# Reading a Nanobody Interface with a MATH Domain Protein

The starting design is a 120-residue nanobody that rests all three of its binding loops, CDR1 to CDR3, on a MATH domain-containing protein from Agaricineae. Every structure and outcome described here is a computational prediction, and none has been measured in the laboratory.

Target, possibly one domain of the full protein: MGFSIRNQSTVQDLEVMVSAYTKAGNDKWFLVPYDFNHGTSNWDRDGWELIAFRDPATHDRRGWYIDCKAYTVELTFYGFSQELGLVRK

Starting design: QVQLVESGGGMVQPGGSLRLSCAASGFDIKYYRMSWVRRAPGKGPEWVSTISPTGSRTDYADSVKGRFTISRDNAKNTLYLQMNSLKPEDTALYYCAKEAFSEDDEYGYWGQGTQVTVSS

Predicted complex (target, then binder):
């Protein structure tokens, strides 16, 4: 069980940090692919995780607390002032 | 096929300079965060530097800050590392790498490396 992240914003260098509450992991920022056809950001998690986004050039940041338990979740980032797209499967 | 080919290494005296290149084929580097990683004799991999897809962010290991400069030319599909004020402890095999998008995804690719040897 887990989630995927898509970047549909104008932030080309968008990064994500995914907390490790439900799986062993680390506090590292990973690139979110700007074009979904050139890679995916896929994460294995089994419950509530903090999912934080940042633009490393502007230092803009925003996070959401998402329950990944029992679902495959698809997240879409539209920008720091937009709602996070969320589809549960 | 995805391929990364590092070049520009060699033997240099302490205080000298080298410029490494990494030619990418089979994918466009403009979509990826790219890194340099080095491996000294008998040691594990050591991260050296990372550059964002647009070049808006660069990061360096403390041991190389102020001496090394990472850059990219997305139009030429090439990554660079300018190494100045080289020290014997910089002696290593240097790899360029395409970074993964998560700890749970397939990791990126790296080449065979280019050897840098700093000795008097």
């Amino acid at each position: 069980m887990g989630f995927s992240i898509r970047n549909q914003s104008t932030v080309q260098d968008l990064e994500v940090m995914v907390s490790a509450y439900t799986k062993a992991g680390n506090d590292k920022w990973f690139l979110v692919p700007y074009d979904f056809n050139h890679g995916t950001s896929n994460w294995d998690r089994d419950g509530w995780e903090l999912i934080a986004f940042r633009d490393p050039a502007t230092h803009d940041r925003r996070g959401w607390y998402i329950d990944c338990k029992a679902y495959t979740v698809e997240l879409t980032f539209y920008g720091f002032s937009q709602e996070l797209g969320l589809v549960r499967k | 096929q995805v391929q990364l080919v590092e070049s520009g290494g060699g033997m240099v005296q302490p205080g000298g300079s080298l410029r490494l290149s990494c030619a990418a084929s089979g994918f466009d580097i403009k979509y990826y965060r790219m890194s340099w990683v080095r491996r000294a004799p008998g040691k594990g991999p050591e991260w050296v530097s990372t550059i964002s897809p647009t070049g808006s962010r660069t990061d360096y290991a403390d041991s190389v800050k102020g001496r090394f400069t990472i850059s990219r030319d997305n139009a030429k599909n090439t990554l660079y590392l300018q190494m100045n004020s080289l020290k014997p402890e910089d002696t290593a095999l240097y790899y360029c790498a395409k970074e993964a998008f998560s700890e749970d995804d397939e990791y990126g690719y790296w080449g065979q490396g280019t050897q840098v040897t700093v000795s008097s």

Numbering runs sequentially along each chain and follows no antibody scheme. In CDR1, binder Y31 and Y32 meet target H38, while binder R33 forms a salt bridge with target E15. In CDR2, binder S52, T54 and S56 hydrogen-bond to target D13, and binder R57 lies against target P56. In CDR3, binder F101 covers a patch around target L31 and P33, and binder E103 and D104 pair with target R45. Each round makes substitutions in the best design so far and is judged against it.

## Polar contacts of CDR2 and CDR3

What happens when T54S and E103D shorten two binder side chains together?

The pair is predicted to be neutral. In CDR2, S54 only grazes target D13, whereas threonine hydrogen-bonds to it and also touches target Q12. Binder P53 loses its D13 contact too. In CDR3, D103 gives up a hydrogen bond to the target N26 side chain but keeps the bond to its backbone and the salt bridge with target R45, and it adds contact with target F30. The contacts do not explain why the losses cost so little. The starting design stays in place.

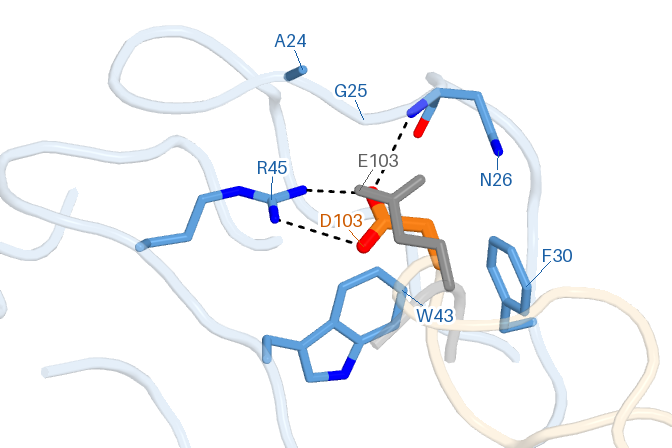
Binder E103D is shown with the old side chain in gray, the new one in orange, and target residues including N26, F30, W43 and R45 in blue. Here and below, any dashes link polar atoms that lie close in one sampled model; the text counts only contacts that most of the models share.

## The aromatic residues of CDR1 and CDR3

How does the design respond to Y32Q in CDR1?

It is predicted to bind more tightly. Glutamine replaces the aromatic ring with a flexible amide, yet it hydrogen-bonds to the backbone of target H38 just as tyrosine does. That shared contact leaves the gain unexplained. Y32Q is carried forward in the best design so far.

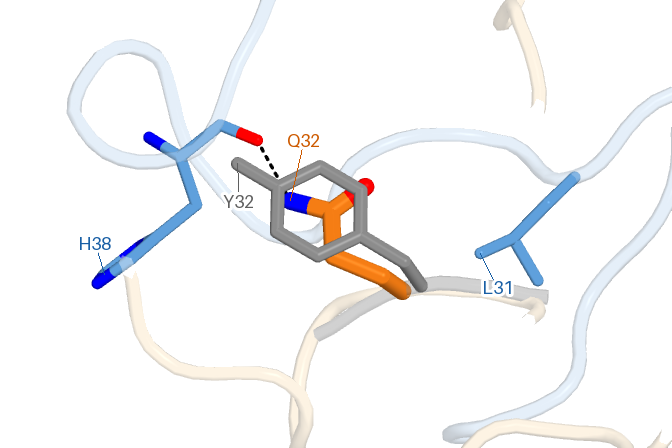
Binder Y32Q appears beside target L31 and H38.

What does F101D do in CDR3?

This substitution is predicted to destabilize the complex severely. Phenylalanine spreads over target L31, V32, P33, G39, T40 and S41, and its backbone hydrogen-bonds to S41. With aspartate, the binder cannot be placed reliably on the target. A likely reason is that a small, charged group sheds water at great cost and gains little from a partly nonpolar surface. F101 stays.

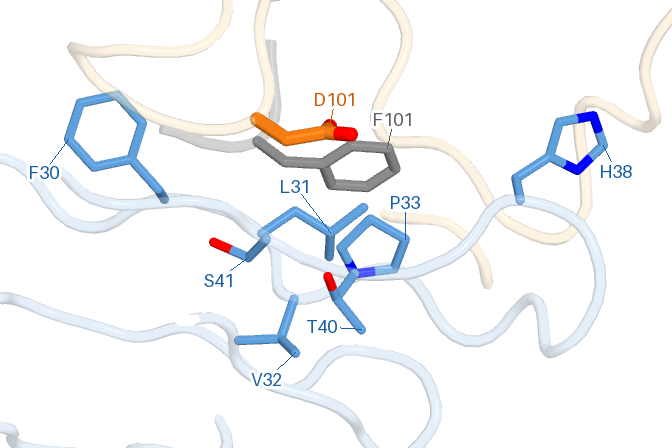
Binder F101D is drawn with target L31, V32, P33, T40 and S41.

What follows when Y31A trims a CDR1 ring to a methyl group?

The variant is predicted to bind far more weakly. Binder Y31 rests against target H38 in the best design so far, and the alanine variant has no dependable binding arrangement. The ring probably supplies a broad surface for the histidine that a methyl group cannot match. The substitution is dropped.

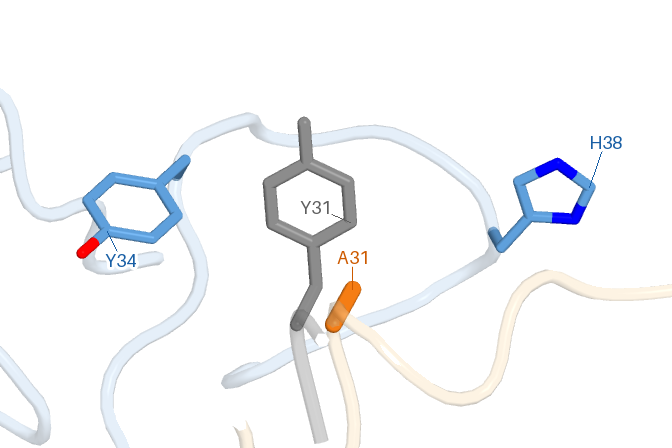
Binder Y31A is shown near target Y34 and H38.

How does F101L fare, with an aliphatic side chain in place of the CDR3 ring?

It is about level by the score. Leucine still covers target L31, P33, G39 and T40, though it loses target V32 and S41. Elsewhere, binder R57 gains a hydrogen bond to the backbone of target P56 and is no longer close to the like charge of target R54. Set beside F101D, this suggests that position 101 needs nonpolar bulk more than an aromatic ring. The best design so far keeps F101.

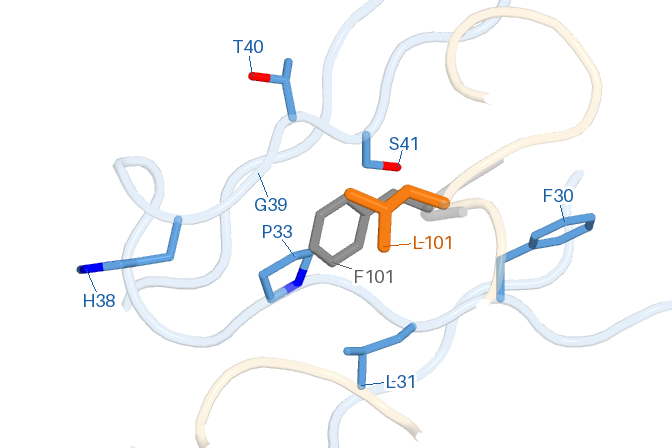
Binder F101L appears among target L31, P33, G39, T40 and S41.

## Around target D13 and E15

What is the effect of removing a CDR2 hydroxyl with S52A?

Predicted binding is essentially unchanged. Alanine still touches target D13 but cannot make serine's hydrogen bond. Binder Y31 gains contact with target D35, while binder Q32 and F101 lose their hydrogen bonds to target H38 and S41. The hydroxyl may be dispensable because neighboring CDR2 residues also bond to D13. S52 is retained.

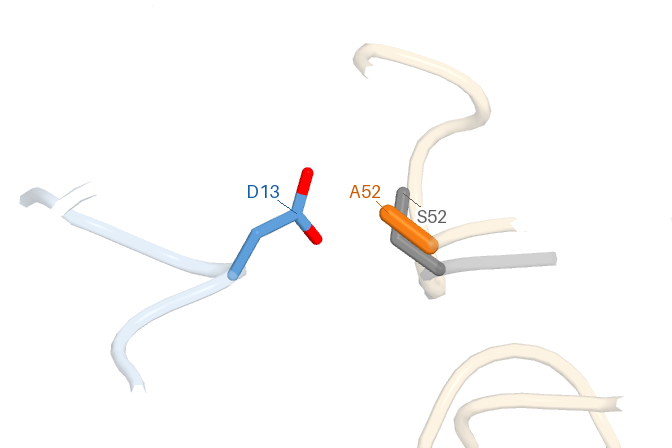
Binder S52A is drawn next to target D13.

How does R33Y in CDR1 affect the complex?

It is predicted to be strongly deleterious. Arginine forms a salt bridge with target E15, hydrogen-bonds to the backbone of target W29 and lies along target L31. No convincing bound structure emerges with tyrosine. A rigid, neutral ring presumably cannot reproduce arginine's combination of reach and positive charge, so R33 stays.

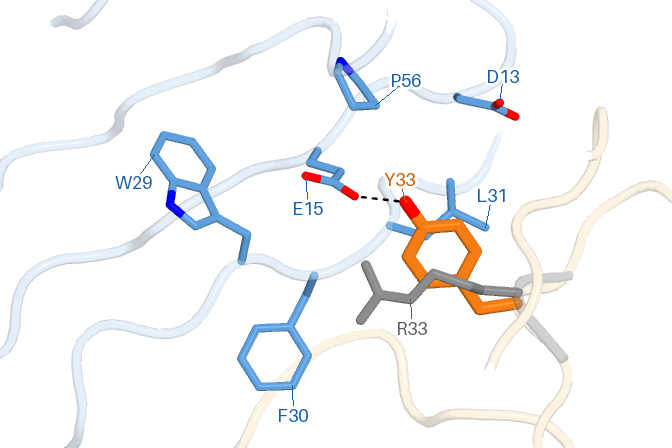
Binder R33Y is shown with target D13, E15, W29 and L31.

What comes of combining S52K in CDR2 with D105H in CDR3?

This variant is far inferior by the score. Beforehand, binder S52 hydrogen-bonds to target D13, and binder D105 only brushes target T40. Afterward, the binder's position is too uncertain to assign contacts. Lysine might seem a natural partner for D13, but its length could crowd the site, and histidine removes a negative charge from CDR3. Either substitution could be responsible, and neither is kept.

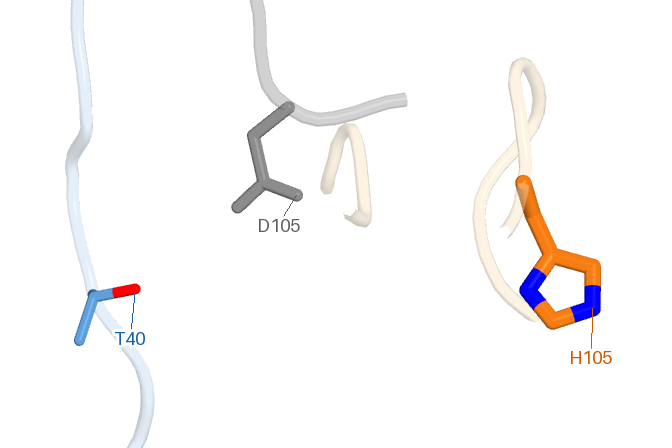
Binder D105H is shown near target T40, with the variant laid onto the earlier design's pose.

## The polar sites at target R45 and D13

What happens when E103S puts a short, neutral side chain in CDR3?

The design is predicted to bind more weakly. Glutamate forms a salt bridge with target R45, hydrogen-bonds to the backbone of target N26 and touches target G25 and W43. Serine trades all of these for contact with target F30. It is probably too short to link the polar partners, and E103 stays.

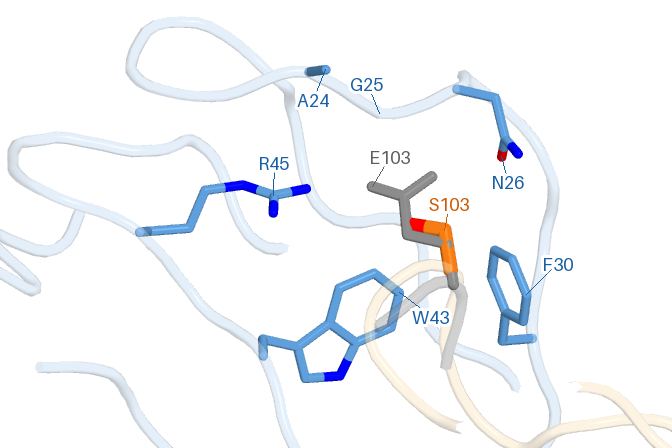
Binder E103S appears with target G25, N26, F30, W43 and R45.

And what about E103Q, which turns the same acid into an amide?

This substitution is predicted to be neutral. Glutamine preserves the contacts with target G25, N26 and W43, replaces the salt bridge to target R45 with a hydrogen bond, and adds a bond to the backbone of target A24. A full negative charge therefore seems unnecessary as long as the polar links survive. The best design so far is unchanged.

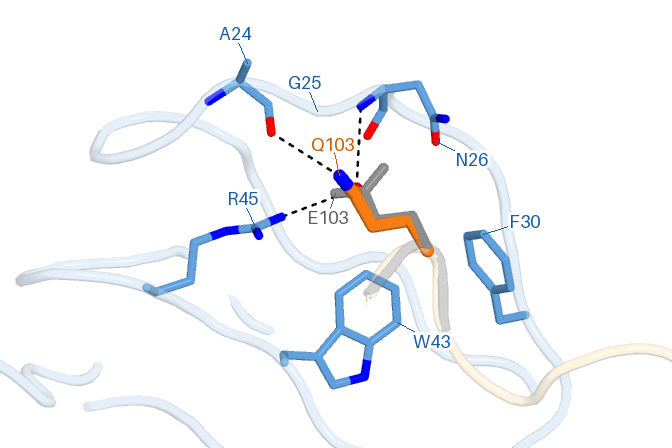
Binder E103Q is drawn among target A24, G25, N26, W43 and R45.

How does CDR2 respond to T54H?

The substitution is predicted to destabilize the complex. Threonine touches target Q12 and D13 and hydrogen-bonds to D13 through both side chain and backbone. Histidine keeps only the Q12 contact, although binder D104 gains a salt bridge with target K23. Serine also loses the D13 bonds in a neutral round, albeit alongside E103D, so the ring's bulk may be part of the problem. T54 remains.

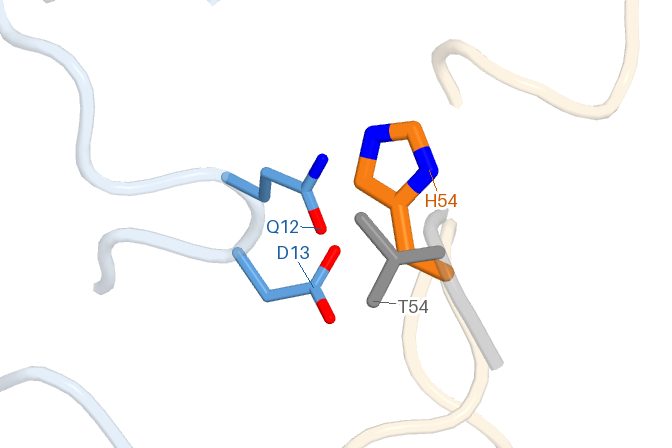
Binder T54H is shown beside target Q12 and D13.

What results from Y31P in CDR1 together with D104S in CDR3?

The pair is predicted to be highly deleterious. Binder Y31 normally leans on target H38, while binder D104 touches target W43 and D44, bonds to the D44 backbone and pairs with target R45. The variant has no trustworthy placement. Given Y31A, losing the ring could be enough, and proline may also distort the loop. The cost of D104S alone is unknown, and both substitutions are discarded.

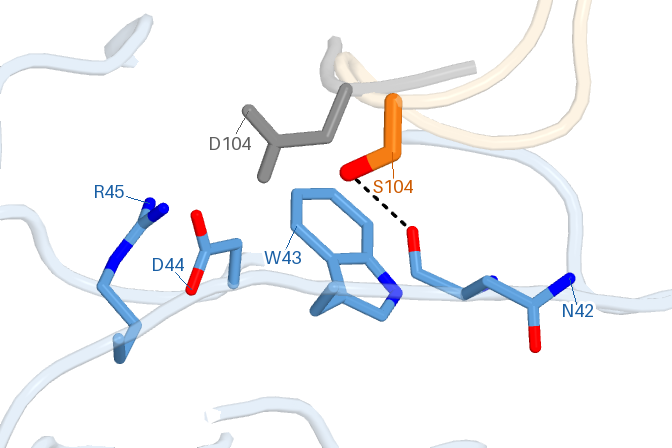
Binder D104S appears with target N42, W43, D44 and R45.

What does E103M, a substitution of similar length, do in CDR3?

The variant is predicted to bind much more weakly. Glutamate links target R45 to the backbone of target N26, whereas methionine yields no reliable model of the complex. Its thioether is a poor hydrogen-bond partner. Since aspartate and glutamine are tolerated here and serine is not, the site appears to need a polar group that reaches both partners. E103 is kept.

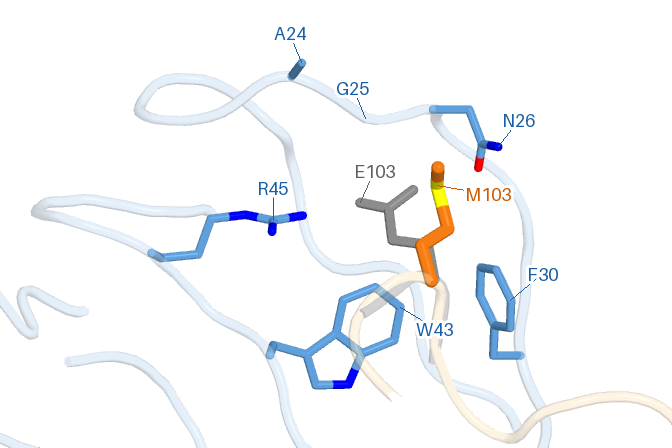
Binder E103M is drawn with target G25, N26, W43 and R45.

## CDR2 and the surface around target H38

How do S52T and R57Y act together in CDR2?

They are predicted to stabilize the complex. Threonine keeps serine's hydrogen bond and contact with target D13 while adding a methyl group. Tyrosine rests on target P56 as arginine does, but it places no positive charge near target R54. Elsewhere, binder Y31 gains contact with target D35, binder Q32 loses its bond to target H38, and binder F101 lets go of target S41.

Less charge repulsion and a good fit of ring against proline are plausible reasons, but neither substitution is tested alone. Both enter the best design so far.

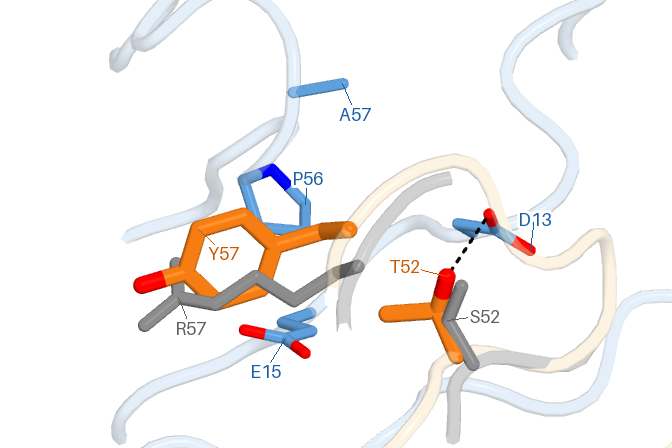
Binder S52T and R57Y are shown with target D13, E15, P56 and A57.

What happens when Q32Y returns tyrosine to CDR1 in this setting?

The result is superior by the score. Binder Q32 now only skims target L31 and H38, and tyrosine restores the hydrogen bond to the H38 backbone. Meanwhile, binder D104 loses its packing against target W43 and D44. The opposite substitution is favored in an earlier round, when both residues make the H38 bond, so the preference here may depend on the rest of the design. Y32 is carried forward.

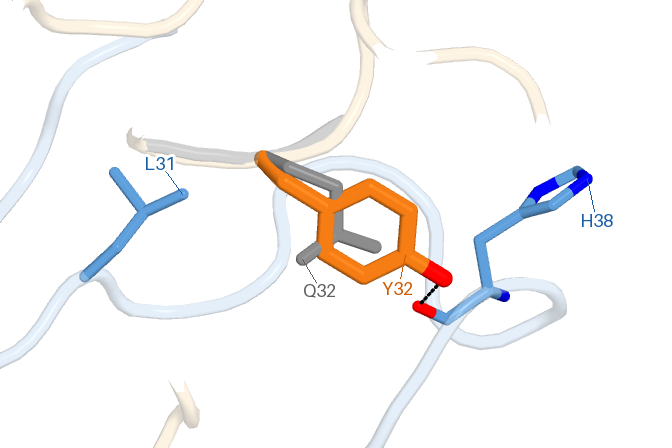
Binder Q32Y appears beside target L31 and H38.

What is the effect of F101G in CDR3?

It is predicted to destabilize the complex greatly. Phenylalanine covers target L31, P33 and G39, while glycine makes only glancing contact with target F30 and W43. CDR1 also loosens, as binder Y31 loses target D35 and binder Y32 loses its bond to target H38. Along with the leucine and aspartate variants, this points to a need for nonpolar bulk, which may also help seat CDR1. F101 stays.

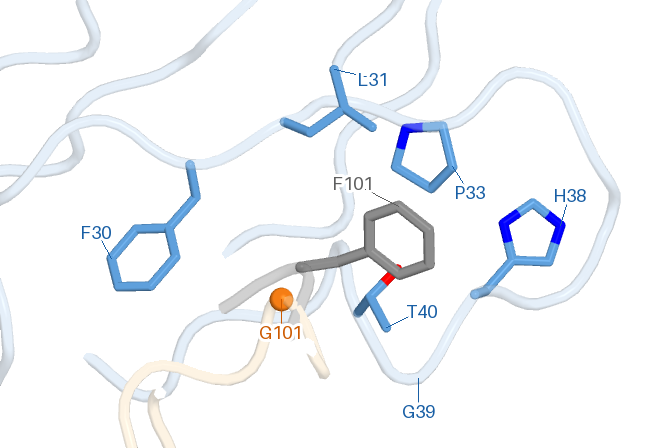
Binder F101G is drawn with target F30, L31, P33, H38 and G39.

## The whole interface

The best design overall: QVQLVESGGGMVQPGGSLRLSCAASGFDIKYYRMSWVRRAPGKGPEWVSTITPTGSYTDYADSVKGRFTISRDNAKNTLYLQMNSLKPEDTALYYCAKEAFSEDDEYGYWGQGTQVTVSS

It differs from the start only by S52T and R57Y, because position 32 returns to tyrosine. It is far superior to the starting design by the score, and its interface is predicted with moderate confidence.

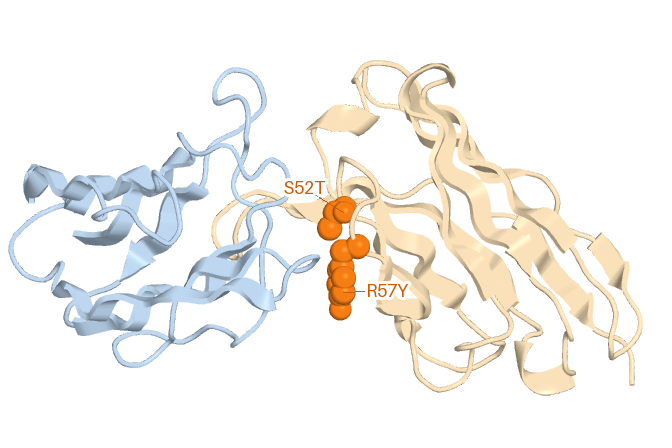
The whole final complex is shown with the target in pale blue, the binder in pale orange, and the side chains that differ from the start as orange spheres.

The predictions favor a binder with a large nonpolar side chain at 101, phenylalanine or leucine, over target L31 and P33. They also favor tyrosine at binder position 31 against target H38, and arginine at 33 opposite target E15. Binder position 103 does best with a polar group that reaches target N26 and R45. Glutamate and glutamine both serve, as does aspartate in its one paired test.

Around target D13, the predictions prefer compact binder residues, with threonine at 52 and 54 in the best design. Tyrosine at binder position 57, against target P56, is favored in combination with T52. At binder position 32, the choice between tyrosine and glutamine appears to depend on context.

The binder substitutions predicted to be worth avoiding are aspartate or glycine at 101, alanine at 31, tyrosine at 33, serine or methionine at 103, and histidine at 54. The same goes for S52K with D105H and for Y31P with D104S, although their separate effects remain unresolved.